The target is the DNA/RNA-binding protein Alba from Thermoplasma volcanium.

Target sequence: MAEENIIFVGKKPTMNYVLAVVTQFNNNANKIIIKARGKTISKAVDVAEITRHKFIPDAKYEEIRLDTETLQGERGSSNVSSIEITLSR

Starting minibinder sequence: GPLAAALNALYGDGSPREQRRPVRRIVRRLARQNPDLARRFLEEWRRELGITAEEDEAEEAAEQ

The predicted pose of the binder on its target:
Amino acid sequence: MAEENIIFVGKKPTMNYVLAVVTQFNNNANKIIIKARGKTISKAVDVAEITRHKFIPDAKYEEIRLDTETLQGERGSSNVSSIEITLSR
Amino acid sequence: GPLAAALNALYGDGSPREQRRPVRRIVRRLARQNPDLARRFLEEWRRELGITAEEDEAEEAAEQ
Repeated sequence: MAEENIIFVGKKPTMNYVLAVVTQFNNNANKIIIKARGKTISKAVDVAEITRHKFIPDAKYEEIRLDTETLQGERGSSNVSSIEITLSR
Repeated sequence: GPLAAALNALYGDGSPREQRRPVRRIVRRLARQNPDLARRFLEEWRRELGITAEEDEAEEAAEQ
């Protein structure tokens, strides 16, 4: 959370993250990056779509990046899909 | 800054009730600047939670 324009989507309800995105646009952000890994990727897409359709209709998808990240845990490493969704207005 | 601190509270791992408090705090700030946007957000948020405005307001009062 060091950068104000990046929203990491996790276990909280979808609308919590929508509020974060909408609030940043209301405070004059021109570009917001929504990031997620694994199962929360579908939630990140929901966040972006709800933002565009219900709150910030002039926001557009500038970039969608898909990648694989390696996570280290107690049982060794594992790979997880990741997404970065950039909305701009 | 102050906005970043408020937004960081949304990402905490709290109980379901604790997760609603930061949402309400941020919406109150939004309402001061953009009351129509705050109202529209609350309508959608309550719909996702399955609660009425009256239930939400009663829960908020009990938390204070």

Every structure, gain, loss and neutral result here was computed rather than measured.

The first step made two changes to the binder, Q19→E and E48→R, and the predicted outcome was an improvement. In helix 2, Q19 had rested against target K12, and the negatively charged glutamate turned that contact into a salt bridge. In helix 3, the longer arginine kept position 48 against target M15 and also reached I50, while binder E44 picked up M15 too. Either change could have helped, and both went into the current lead.

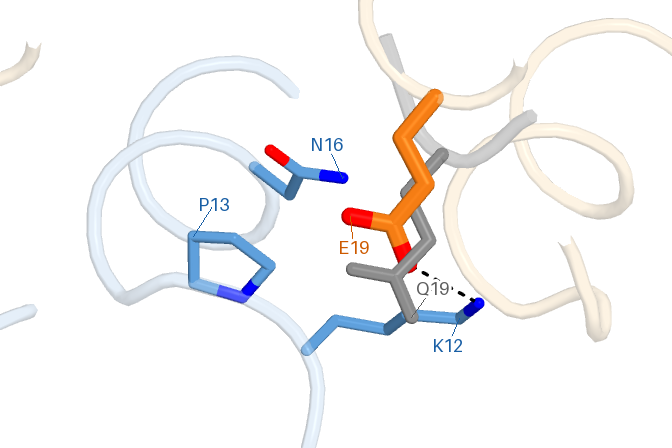
Q19→E near target K12, P13 and N16, with the old side chain in gray, the new one in orange and target residues in blue. Dashes in these pictures mark polar contacts in a single prediction; the text follows the consensus of the predictions, so the two can differ.

Applied to the current lead, Y11→E and E44→W were predicted to be severely detrimental. Binder Y11, in helix 1, had leaned on target Y17, and E44 had touched target M15, K54 and F55, pairing its charge with K54. The variant could not be placed reliably on the target, so the damage could not be traced to either change.

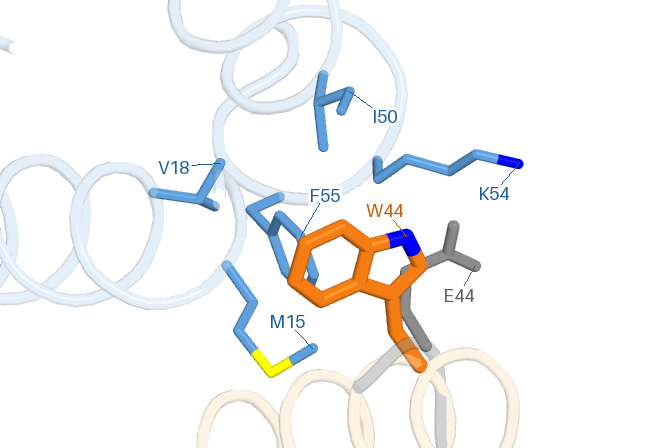
E44→W beside target M15, V18, I50, K54 and F55.

With L3→P, the binder was modelled to hold the target more tightly. This residue in the opening loop had touched target N27, whereas proline made no lasting contact. The binder shifted, and its E44 lost the salt bridge to target K54. Proline restricts the backbone, which may have mattered, but the contacts did not explain the gain. P3 joined the current lead.

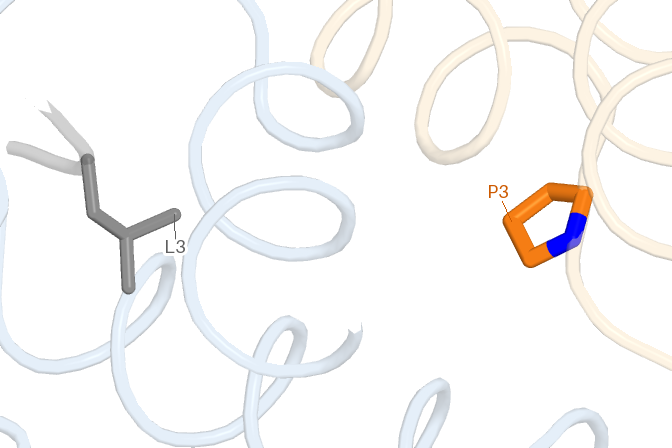
L3→P, with the old binder laid onto the new pose and no target residue close enough to draw.

A pass with I26→G and L37→Q seemed neutral in the prediction. In helix 2, glycine gave up most of isoleucine's contact with target L19. In helix 3, Q37 stayed against target V22 but replaced leucine's other packing with hydrogen bonds to N26 and the F55 backbone. Binder R40 lost its bond to the target K54 backbone, while helix 1 gained contacts. Gains and losses may have cancelled, and neither change was kept.

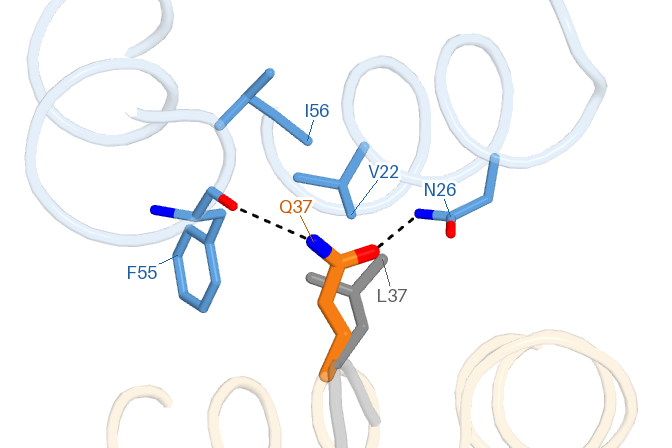
L37→Q among target V22, N26, F55 and I56.

The next change was V23→Q, and the computed outcome was a steep decline. Valine, in helix 2, had sat against target N16. Glutamine hydrogen-bonded to it instead, and the binder moved, bringing its P2 and L7 against target Q24. A new hydrogen bond need not be a gain, since polar groups must give up water to form it.

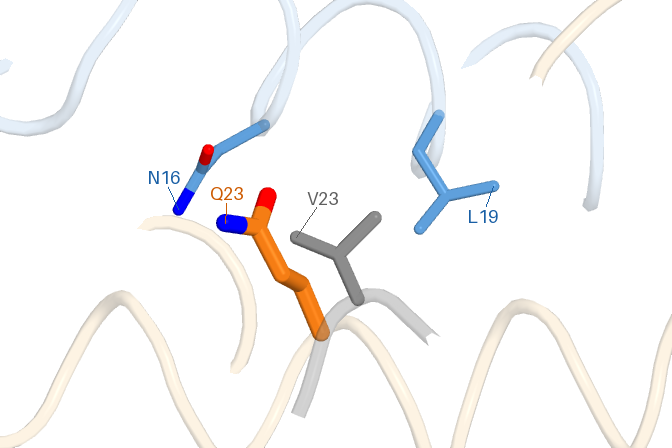
V23→Q next to target N16 and L19.

Together, P3→L, A9→L, D36→E and R48→E were predicted to harm binding. Positions 3 and 36 had no stable contact before or after, while L9 in helix 1 newly reached target N16, L19 and A20. E48 bonded to the backbone of target T14 and M15 but lacked arginine's contact with I50. The binder shifted, and its L37, R40 and W45 each lost a contact, so helix 3 may have lost more than helix 1 gained.

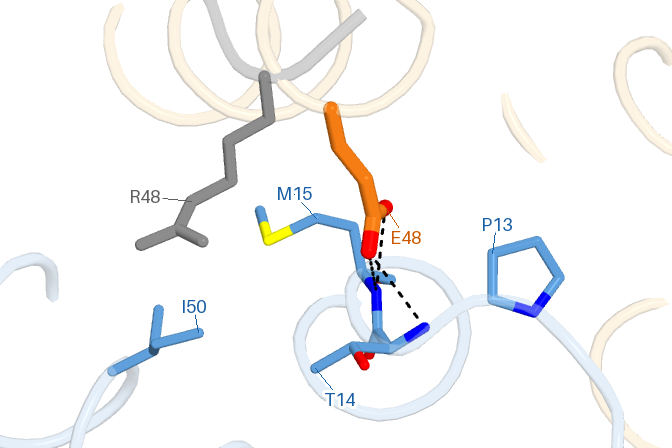
R48→E near target P13, T14, M15 and I50.

With L30→N, Q33→H, L37→W and R48→I, the expected binding was far looser. Binder L30 and Q33 in helix 2, along with L37, had all met target N26, while R48 had covered target M15 and I50. No dependable pose emerged. Disturbing so much around N26 was a plausible cause, though no change was isolated.

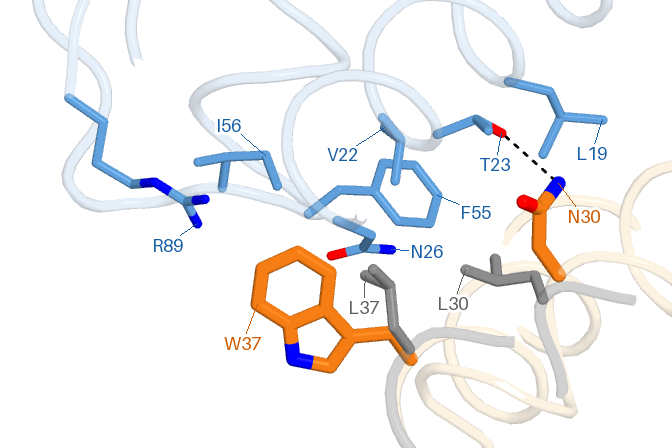
L37→W and L30→N with target L19, V22, T23, N26 and F55.

Trying G14→A, Q33→R, R46→W and R48→E appeared to hurt predicted binding badly. Loop residue 14 gained a backbone hydrogen bond with target K11, and position 46 in helix 3 stayed out of the interface. R33 bonded to target N27 in place of N26, E48 did not reach target I50, and binder E44 let go of target M15. Those losses may have outweighed new contacts near the binder's N-terminus.

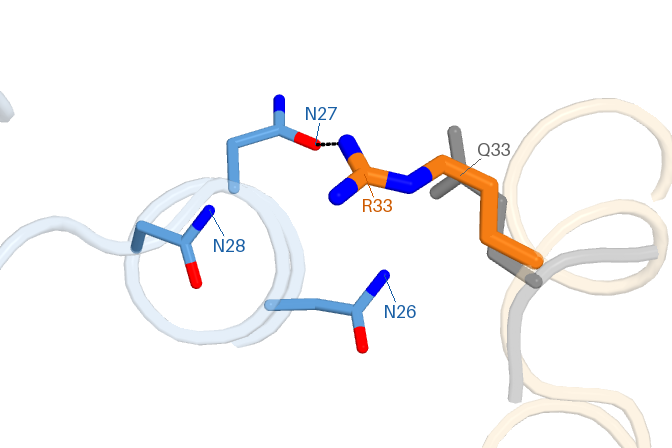
Q33→R beside target N26, N27 and N28.

Another step combined P2→A, A9→K, R46→Y and R48→E, and the computed outcome was essentially no change. Positions 9 and 46 still had no steady partner, and E48 only grazed target M15, where arginine had engaged both M15 and I50. The binder's N-terminal stretch found target H53 and K54, with A2 just brushing H53, which perhaps compensated. The current lead stayed as it was.

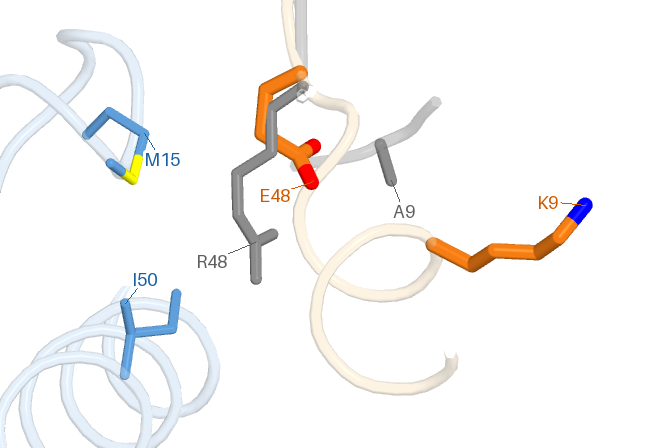
R48→E and A9→K, shown with target M15 and I50.

Applied as a pair, A6→L and I26→Q were predicted to be neutral. Position 6, in helix 1, made no lasting contact either way. Glutamine kept isoleucine's contact with target L19 and added a hydrogen bond to T23, suggesting that this spot could accommodate a polar side chain. The pair was not adopted at this step.

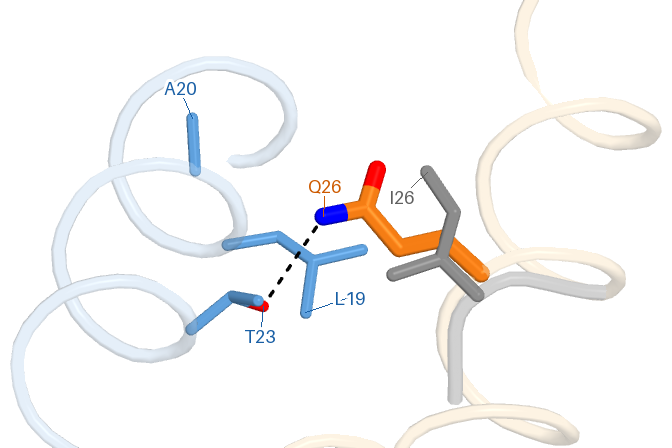
I26→Q near target L19, A20 and T23.

With R48→E alone, the modelled grip was looser. Glutamate still touched target M15 and bonded to its backbone, but contact with I50 disappeared, the pose moved, and binder E44 came off M15. This suggested that arginine's long reach across M15 and I50 was useful, and that other changes had offset its loss in the earlier neutral combination.

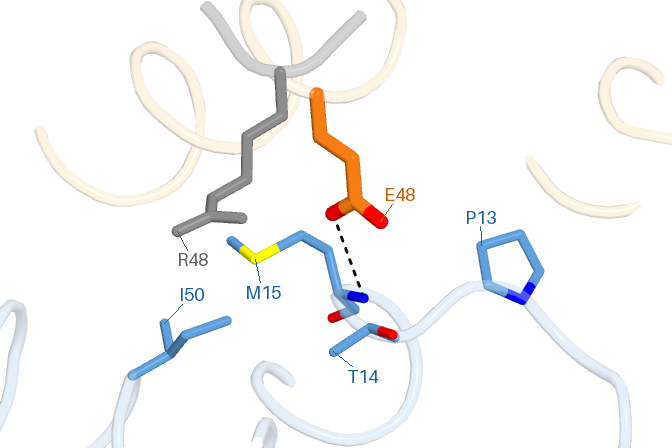
R48→E alongside target P13, T14, M15 and I50.

A pass with V23→Y seemed to hurt computed binding. Tyrosine kept valine's contact with target N16 and added L19, and binder D13 gained a salt bridge to target K12. These added contacts did not explain the decline. Since glutamine had also fared poorly here, the position probably suited a compact, nonpolar side chain.

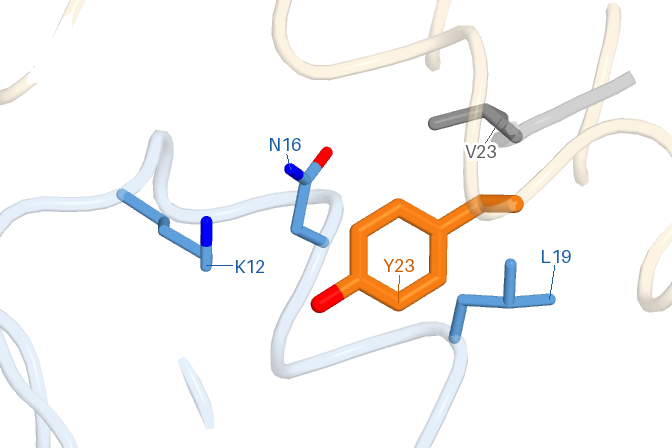
V23→Y beside target K12, N16 and L19.

Next came I26→N and R40→Y, and predicted binding stayed about level. Asparagine still touched target L19. In helix 3, R40 had hydrogen-bonded to the backbone of target K54 and F55, while tyrosine kept the K54 bond and lay against F55. Binder D13 gained a salt bridge to target K43, and binder E44 lost target M15. It looked like an even trade, and neither change was retained.

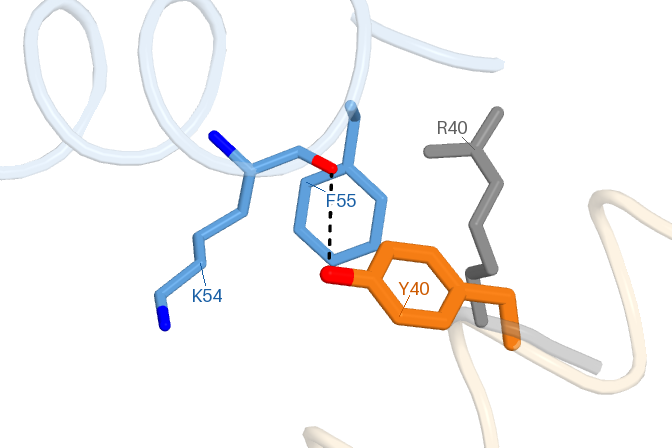
R40→Y next to target K54 and F55.

On its own, E44→V was predicted to be neutral for binding. Valine held on to target M15 and F55 but dropped K54, and small rearrangements followed elsewhere, including a salt bridge from binder E19 to target K12. Position 44 therefore seemed to need nonpolar contact more than a negative charge. The current lead kept E44.

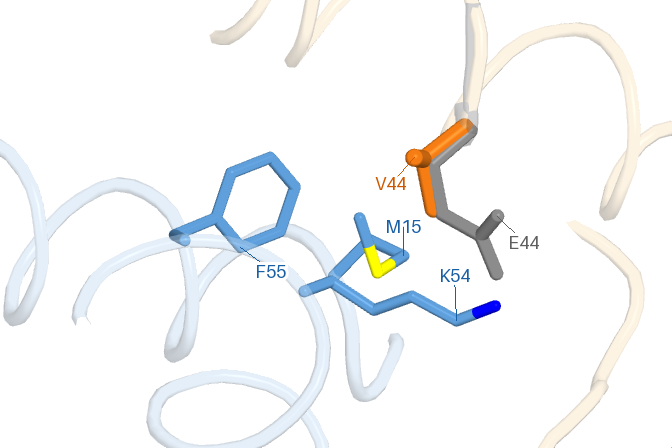
E44→V among target M15, K54 and F55.

With L10→H, I26→Q, E44→Y and W45→F, the binder was expected to bind far more weakly. Position 10 in helix 1 remained without a steady contact, and position 26 remained on target L19. In helix 3, Y44 traded target M15 for I50, while F45 added target V18 and F55 to M15. The binder shifted and its R48 lost M15, so the rearranged aromatic rings may have disrupted the fit on this hydrophobic patch.

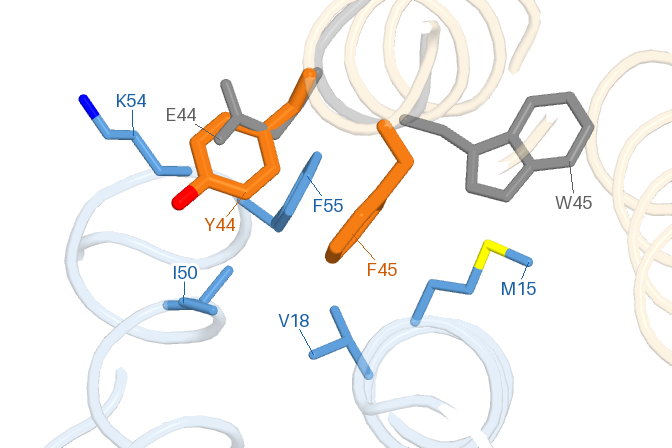
E44→Y and W45→F with target M15, V18, I50, K54 and F55.

Trying Y11→W, V27→W, E44→K and R48→K looked very damaging in the prediction. Y11 had no stable contact in the current lead, but V27 in helix 2 had sat on target L19, and E44 and R48 had shared target M15. The variant had no trustworthy pose. Crowding at L19 or repulsion between the new lysines and target K54 was possible, but neither could be confirmed.

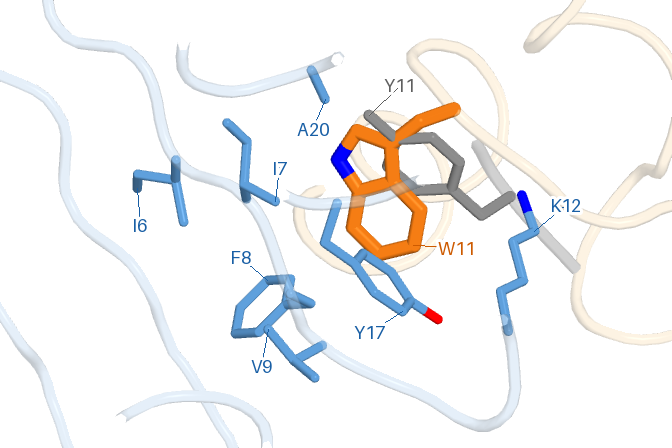
Y11→W, with the old binder laid onto the new pose, near target residues including F8, K12, Y17 and A20.

A further step made A6→L, P22→S, I26→Q and R46→W, and the computed outcome was an improvement. Q26 preserved the contact with target L19, while positions 6, 22 and 46 had no steady contact before or after. The pose shifted, but the contacts offered no explanation. Because A6→L with I26→Q had been neutral, the gain probably involved S22 in helix 2, W46 in helix 3, or both. All four entered the current lead.

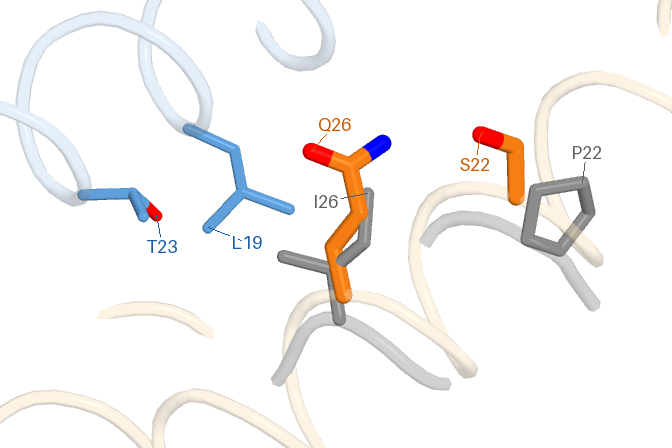
I26→Q and P22→S near target L19 and T23.

Applied to that design, N34→I was predicted to be strongly detrimental. Binder N34, in the loop between helices 2 and 3, had hydrogen-bonded to target N26. Isoleucine's side chain cannot make that bond, and no reliable pose was found. The missing bond was a likely cause, though a branched residue might also have strained the turn.

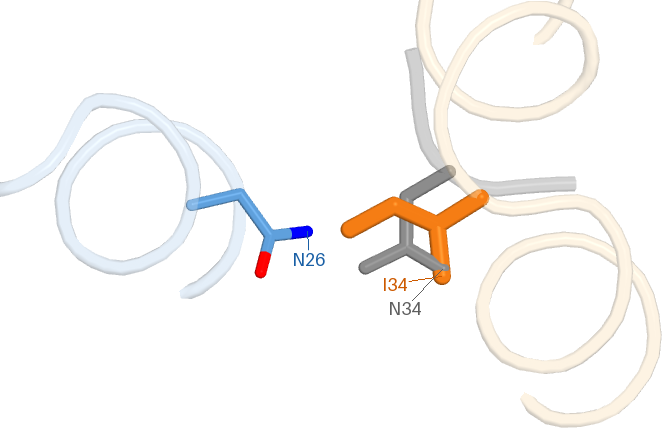
N34→I beside target N26.

The best design overall carried L3→P, A6→L, Q19→E, P22→S, I26→Q, R46→W and E48→R. It was predicted to bind far better than the start, with a confidently modelled interface.

Final sequence: GPPAALLNALYGDGSPREERRSVRRQVRRLARQNPDLARRFLEEWWRRLGITAEEDEAEEAAEQ

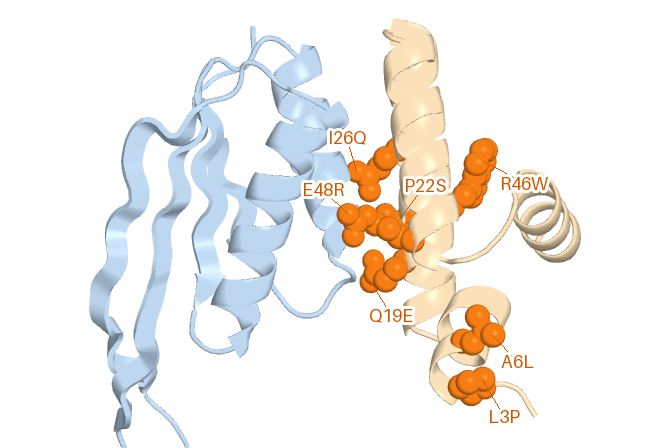
The final complex, with the target in pale blue, the binder in pale orange and side chains that differ from the start as orange spheres.

For this target, the predictions favored a binder whose helices 2 and 3 cover the hydrophobic surface formed by M15, V18, L19, V22, I50 and F55. That meant compact nonpolar residues at binder positions 23 and 27, leucine at 37, aromatics at 41 and 45, and a long arginine at 48. Polar contacts framed this core: binder E19 paired with target K12, binder Q33 and N34 hydrogen-bonded to target N26 beside binder L30, and binder R40 reached the target backbone at K54 and F55. Position 26 tolerated several side chains, and 44 accepted glutamate or valine.

The predictions argued against glutamine or tyrosine at 23, isoleucine at 34 and glutamate at 48. Tryptophan at 27 or 37, replacements for Q33, and aromatics or lysine at 44 also looked risky, though they were tried only alongside other changes. Extra contacts outside the main patch were no guarantee of better predicted binding.